# A minibinder for a bacterial MmcQ/YjbR family protein

The starting design is a helical minibinder of 65 residues that lays its second helix against the target, a bacterial DNA-binding protein of the MmcQ/YjbR family. All structures and outcomes here are computed predictions, untested by experiment.

Target sequence: MTDDPLPRLRRICLALPESTEKEAWGDPTFRVRDKIFAMMKYGDGRISMWCKAPPGVQSILVGADPKRFFVPPYVGHKGWIGVRLDITIDWDEVATHAQESYRMTAPRRRRARLDHTQPTTRTGADSARTQTKGKIR

Starting binder sequence: MPENYSPEIQELLEILKKQLKGNPDDPDFRSALKIQVDDLKAEQPAYKEGKYKSPEDFVKAIRKQ

Co-folded model of the target and the binder:
Amino acid sequence: MTDDPLPRLRRICLALPESTEKEAWGDPTFRVRDKIFAMMKYGDGRISMWCKAPPGVQSILVGADPKRFFVPPYVGHKGWIGVRLDITIDWDEVATHAQESYRMTAPRRRRARLDHTQPTTRTGADSARTQTKGKIR
Amino acid sequence: MPENYSPEIQELLEILKKQLKGNPDDPDFRSALKIQVDDLKAEQPAYKEGKYKSPEDFVKAIRKQ
């Protein structure tokens, strides 16, 4: 059993170009151009990540694996998904979801500097680390 | 209300709260507001230029994007 998924989620999200972390009400948020693309959610004895999903993907994931994927409240019509991080975790899948949310959130010109549609197993690319960690507002 | 938003963003936030019909004490409602307030701020220049017919139409468009 993994004790704390946050360090691993940080590594995934902060490897993305110009991404930053900001705490909102005790929940870490990961942002590009000050827009949230992923959020760690604690509460109700659960740990999860909220992130954006491409059109149509929310219903597919939740339908196929409702134990791992759920529709977050209040943002479901925007296509967001919740990904449980307090049960068995497939970190390659989590990384894929975080990366897709980032792509949908980042400006298109910024996106031209990434591997286009194929995140490789080497998603911790060194050149993607841009850090503003620890700034709390 | 923990944030000091501008009067315009505060007005839009109140509309957003009404449209979402959430429980103010629900931490998930607050998270959802944060996500969408960021989108409101990003589109605020176009809103000020009259892109949307009303504040309610602007907030509705942000909720759906």

Binder I35 sits in a hydrophobic pocket formed by target M39, W50, V75 and W80. Nearby, binder F29 and A32 rest against target Y74, while binder P2 and R30 meet target W25. The binder's D28, D38 and D39 pair with basic target residues, and its third helix hydrogen-bonds through the backbone to target H77 and K78.

## E3I and F29V

Binder E3, in the opening loop, has no stable partner, while F29 in helix 2 touches target Y74. With E3I and F29V, predicted binding drops sharply. The variant cannot be placed reliably on the target, perhaps because valine is too short to replace the aromatic ring. The starting design remains the current lead.

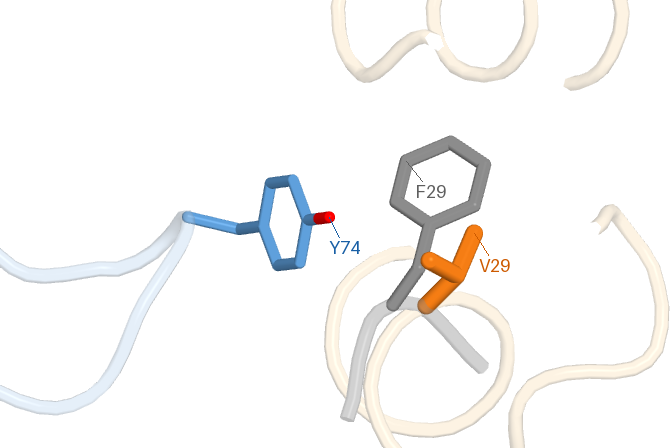
F29V overlaid on the earlier pose, with the old side chain gray, the new one orange and target Y74 blue. Throughout, dashed lines are the polar contacts of just the one model drawn; the text counts only contacts that most of the models share.

## F29D and I62V

This variant puts an acid beside target Y74 and shortens binder I62, whose backbone bonds to target K78. The pair seems to hurt modelled binding badly, and no dependable pose emerges. Valine retains the backbone groups, so the charge at a hydrophobic contact is the likelier cause.

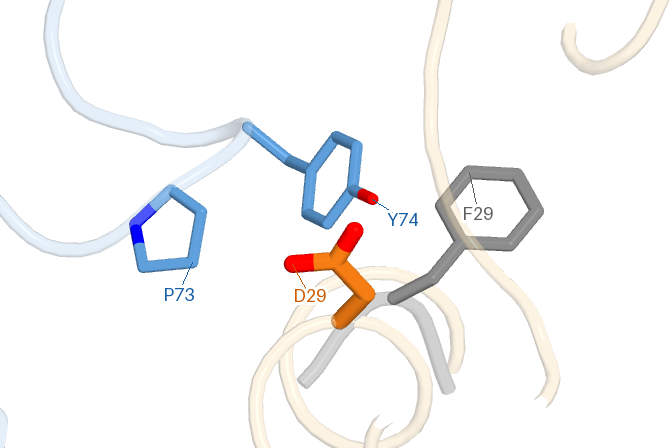
F29D overlaid on the earlier pose, beside target P73 and Y74.

## E3R and F29L

E3R reverses a charge in the binder's loop, and F29L replaces the ring against target Y74 with an aliphatic group. The variant is expected to bind far more weakly than the current lead. Its placement is uncertain. Hydrophobicity alone may not suffice at binder position 29, although each replacement has come with a second mutation.

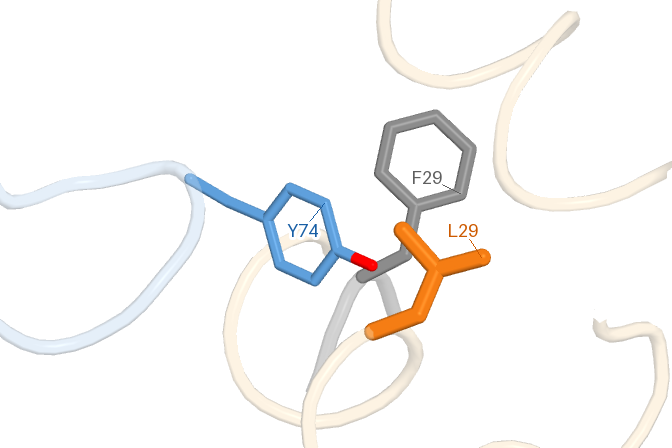
F29L beside target Y74.

## D28Y and D39E

In helix 2, binder D28 pairs with target K41 and touches W50 and P73, while binder D39 pairs with target K35 and K78. What happens to predicted binding with D28Y and D39E is that it falls steeply. No reliable complex results. Tyrosine gives up a salt bridge and glutamate may misplace a charge, so either could be responsible.

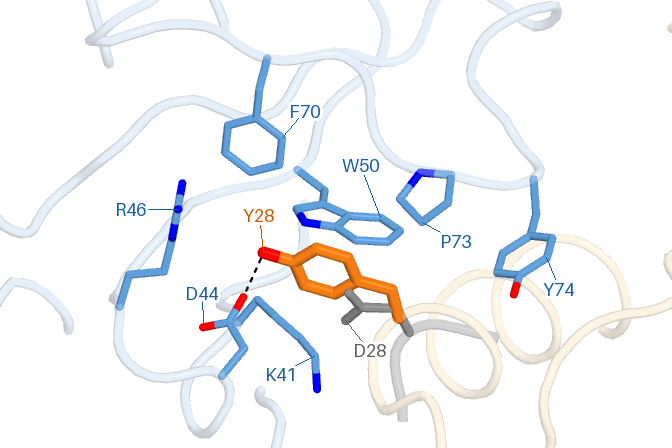
D28Y among target K41, D44, W50 and P73.

## I35L

I35L moves a methyl branch on the binder residue lodged among target M39, W50, V75 and W80. With this mutation, computed binding rises. Leucine keeps those partners and also reaches target I36. The side chains are isomers, so the gain probably comes from a shape that fits the pocket better. This variant becomes the current lead.

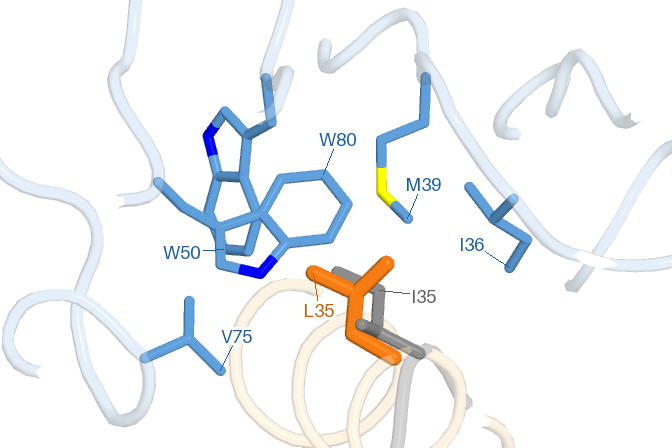
I35L among target I36, M39, W50, V75 and W80.

## E3W and Q65L

In the current lead, binder E3 forms salt bridges with target K22 and R31, close to the like charge of target D34. The binder's terminal Q65 only grazes target H77 and K78. Making both hydrophobic appears to damage predicted binding severely. There is no trustworthy pose, but losing the loop's salt bridges is a plausible cause.

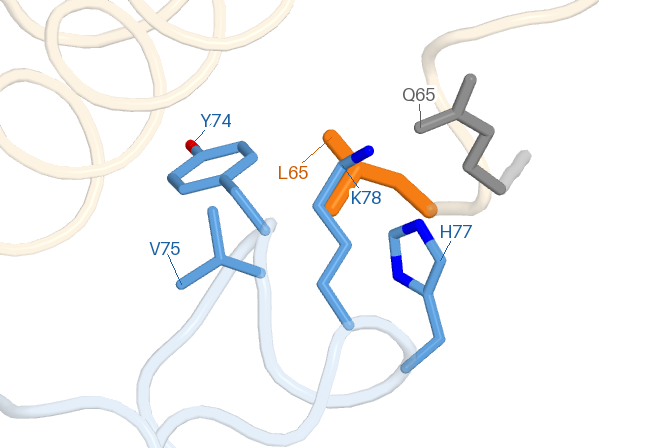
Q65L overlaid on the earlier pose, near target H77 and K78.

## F29L and L35M

These mutations alter binder F29, against target Y74, and binder L35, in the pocket. The variant is predicted to bind much more weakly than the current lead, and it finds no convincing placement. Loss of the ring may again be at fault, which leaves the effect of the flexible methionine unknown.

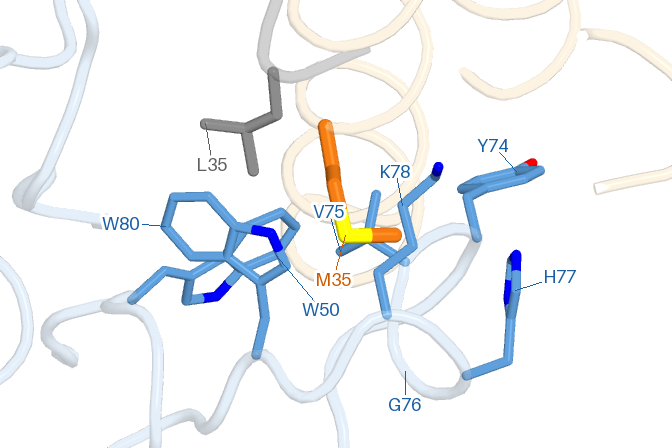
L35M overlaid on the earlier pose, near target W50, V75 and W80.

## E3Y and A32L

E3Y removes the acid paired with target K22 and R31, and A32L enlarges a small helix 2 residue lying against target Y74. What the pair does to modelled binding is to lower it greatly. The pose is unresolved. Leucine may crowd the target's Y74 loop, and tyrosine cannot replace the ionic contacts.

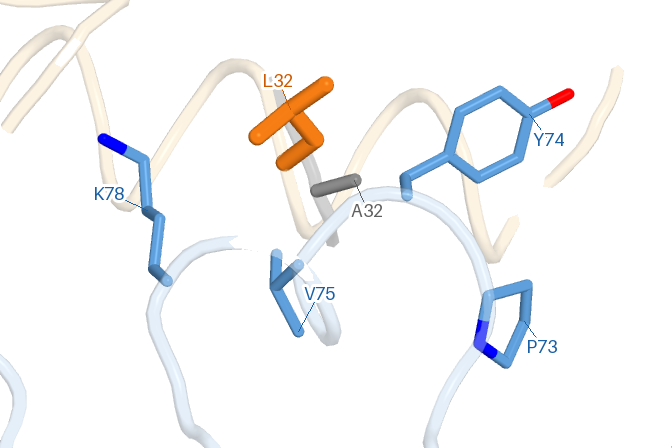
A32L near target P73, Y74, V75 and K78.

## E3D and D39N

E3D shortens the acid that reaches target K22 and R31, while D39N neutralizes the binder's salt-bridge partner for target K78. With both in place, predicted binding drops heavily, leaving no credible pose. Conservative as these mutations look, reach at one site or charge at the other may be essential. The current lead still carries only I35L.

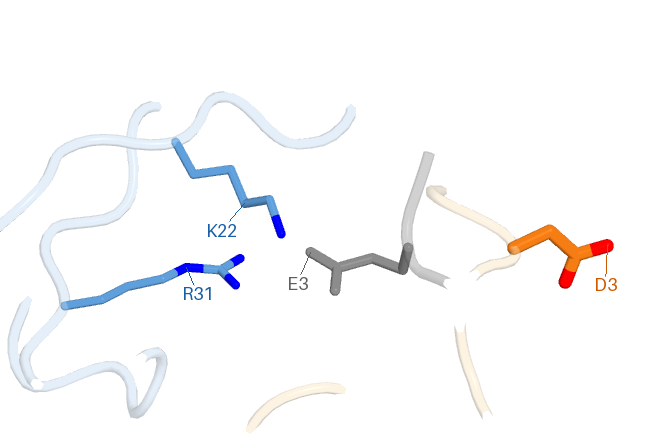
E3D overlaid on the earlier pose, beside target K22 and R31.

## S31G and A42E

Binder S31 touches target M39, K41 and W50 and hydrogen-bonds to that lysine. Binder A42, farther along helix 2, has no regular partner. Together, S31G and A42E seem to help computed binding.

Binder E42 gains a salt bridge to target K35, while G31 only brushes the serine's former neighbors. The backbone of binder P27 now bonds to target K41, binder L33 meets target W25, and binder K34 bonds to the backbone of target A24, although binder D38 loses its packing against target K35. The new charge pair may help, or glycine may let the helix settle closer. Both mutations are carried forward.

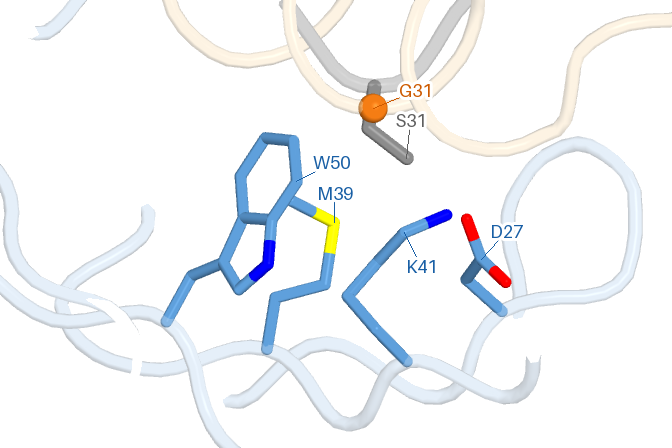
S31G near target D27, M39, K41 and W50.

## D28S and K34A

Binder D28 now touches target W50 and P73 without a salt bridge. Binder K34 pairs with target D27, bonds to the backbone of target A24 and lies along target A24, W25 and M39. The variant with D28S and K34A is expected to bind more strongly than the current lead.

Serine keeps the aspartate's contacts, and alanine retains only target W25. Binder E3 gains packing against target K22 but lies near the acidic target D34. These contacts do not readily explain the gain, though shedding a charge near target D44 might contribute. Both mutations are kept.

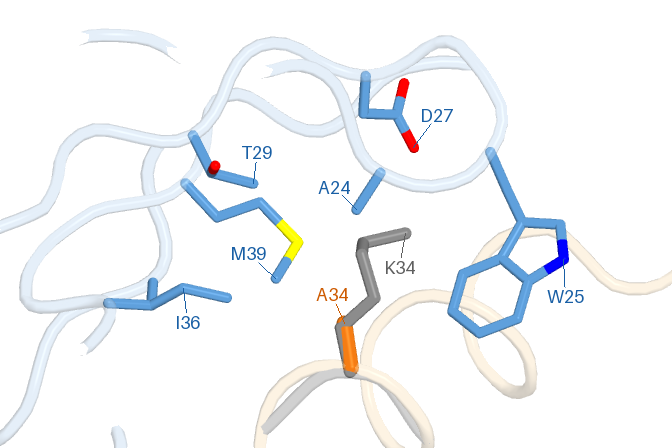
K34A near target A24, W25, D27 and M39.

## A34L and R63Y

Binder A34 touches target W25, and binder R63 in helix 3 bonds through its backbone to target H77. What happens to predicted binding with A34L and R63Y is that it goes far down.

Leucine adds target I36, but tyrosine has no lasting contact. Binder E3 loses its salt bridges, while new contacts appear elsewhere, including binder E56 against target K22. This suggests a shift to a poorer pose, which cannot be assigned to either mutation alone.

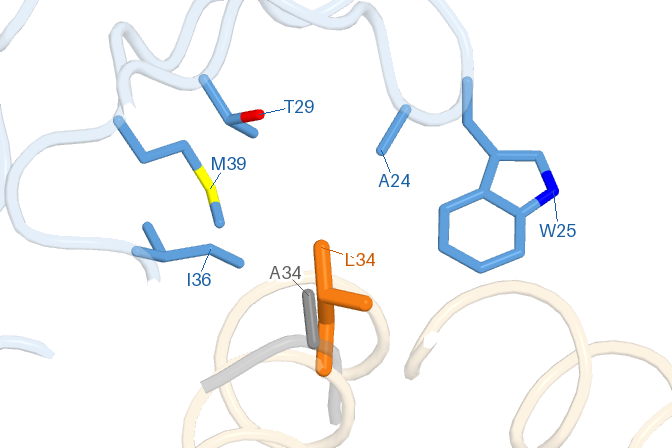
A34L near target A24, W25, I36 and M39.

## L35I and R63Y

R63Y, at the backbone contact with target H77, now accompanies a reversal of binder L35, whose pocket contacts include target I36. With this pair, modelled binding drops.

Binder Y63 lies against target Y74 and H77 and makes new hydrogen bonds. Isoleucine, however, loses target I36, and binder K41 loses its salt bridge to target D34. The earlier result for I35L suggests that pocket fit outweighs the additions at the edge. Neither mutation is kept.

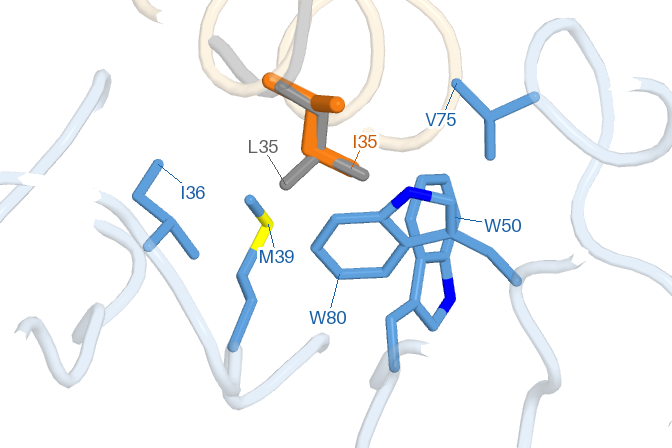
L35I among target I36, M39, W50, V75 and W80.

## L13F and L35Y

Aromatic rings replace binder L13, which touches target W25 from helix 1, and binder L35 in the pocket. The combination seems very harmful to predicted binding and yields no well-defined complex. Tyrosine is probably too bulky or polar for the pocket, though L13F may also contribute.

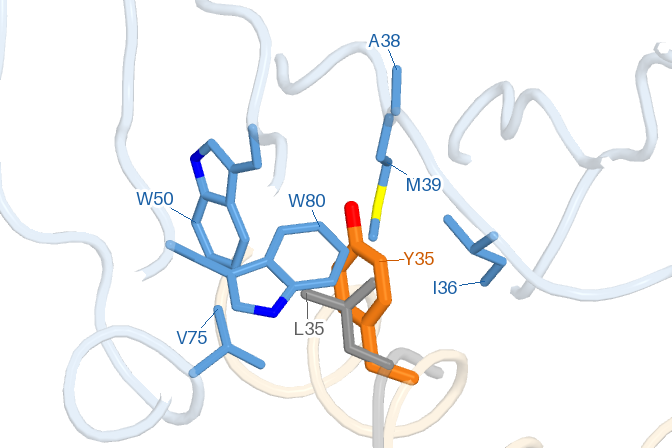
L35Y among target I36, M39, W50, V75 and W80.

## S28E and A32K

Long, charged side chains replace binder S28, against target W50 and P73, and binder A32, against target Y74. This variant is predicted to bind far more weakly than the current lead.

Binder E28 pairs with target R46 but also approaches the acidic D44, and binder K32 lies on target Y74 and V75. Binder L35 loses target W50, and binder E3 loses its bridge to target K22. Repulsion and added bulk may be levering the helix out of its seat.

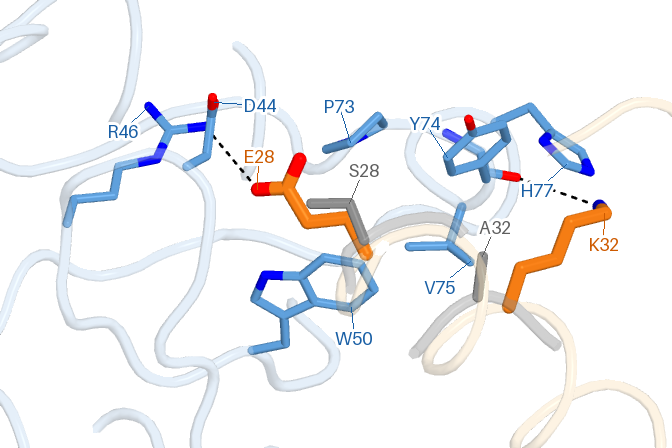
S28E and A32K near target D44, R46, W50, Y74 and V75.

## P27S and A34L

Binder P27, early in helix 2, touches target G43 and bonds through its backbone to target K41. Binder A34 touches only target W25. What P27S and A34L do to computed binding is to raise it.

Serine keeps the proline's contacts and adds hydrogen bonds to target K41 and the backbone of target Y42. Leucine covers target A24, W25 and M39. Binder P2 settles onto target A24 and W25 as binder Y5 and L13 leave that tryptophan. Both the polar and the hydrophobic additions may help, and the earlier loss with A34L now seems more likely due to R63Y or to that pairing. Both mutations are kept.

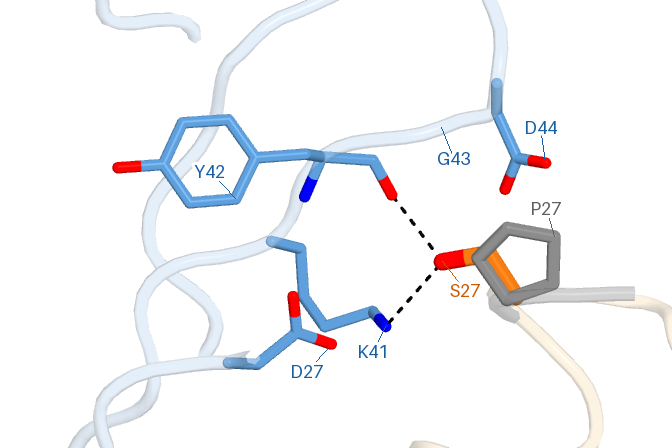
P27S near target K41, Y42 and G43.

## The resulting design

This last variant is the best overall, with predicted binding far stronger than at the start. It differs from the starting design by P27S, D28S, S31G, K34L, I35L and A42E.

Final binder sequence: MPENYSPEIQELLEILKKQLKGNPDDSSFRGALLLQVDDLKEEQPAYKEGKYKSPEDFVKAIRKQ

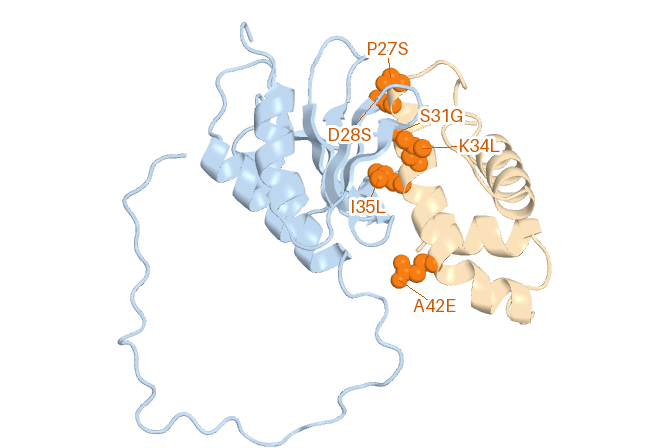
The whole final complex, with the target pale blue, the binder pale orange and side chains that differ from the start as orange spheres.

## What the target wants

The predictions favor a helix with a closely fitted hydrophobic center. Leucine at binder position 35, in the pocket of target I36, M39, W50, V75 and W80, is the only preference established by a single mutation. The rest are inferred from pairs: phenylalanine at binder position 29 against target Y74, leucine at 34 beside target W25, small residues at 28, 31 and 32, and a hydrogen-bonding serine at 27.

Around that center, the predictions favor acids facing the target's basic residues, with binder E3 against K22 and R31, binder D39 against K78, and binder E42 against K35. They disfavor variants that replace binder F29, alter E3 or D39, put bulky groups at 28 or 32, or introduce tyrosine at 35 or 63.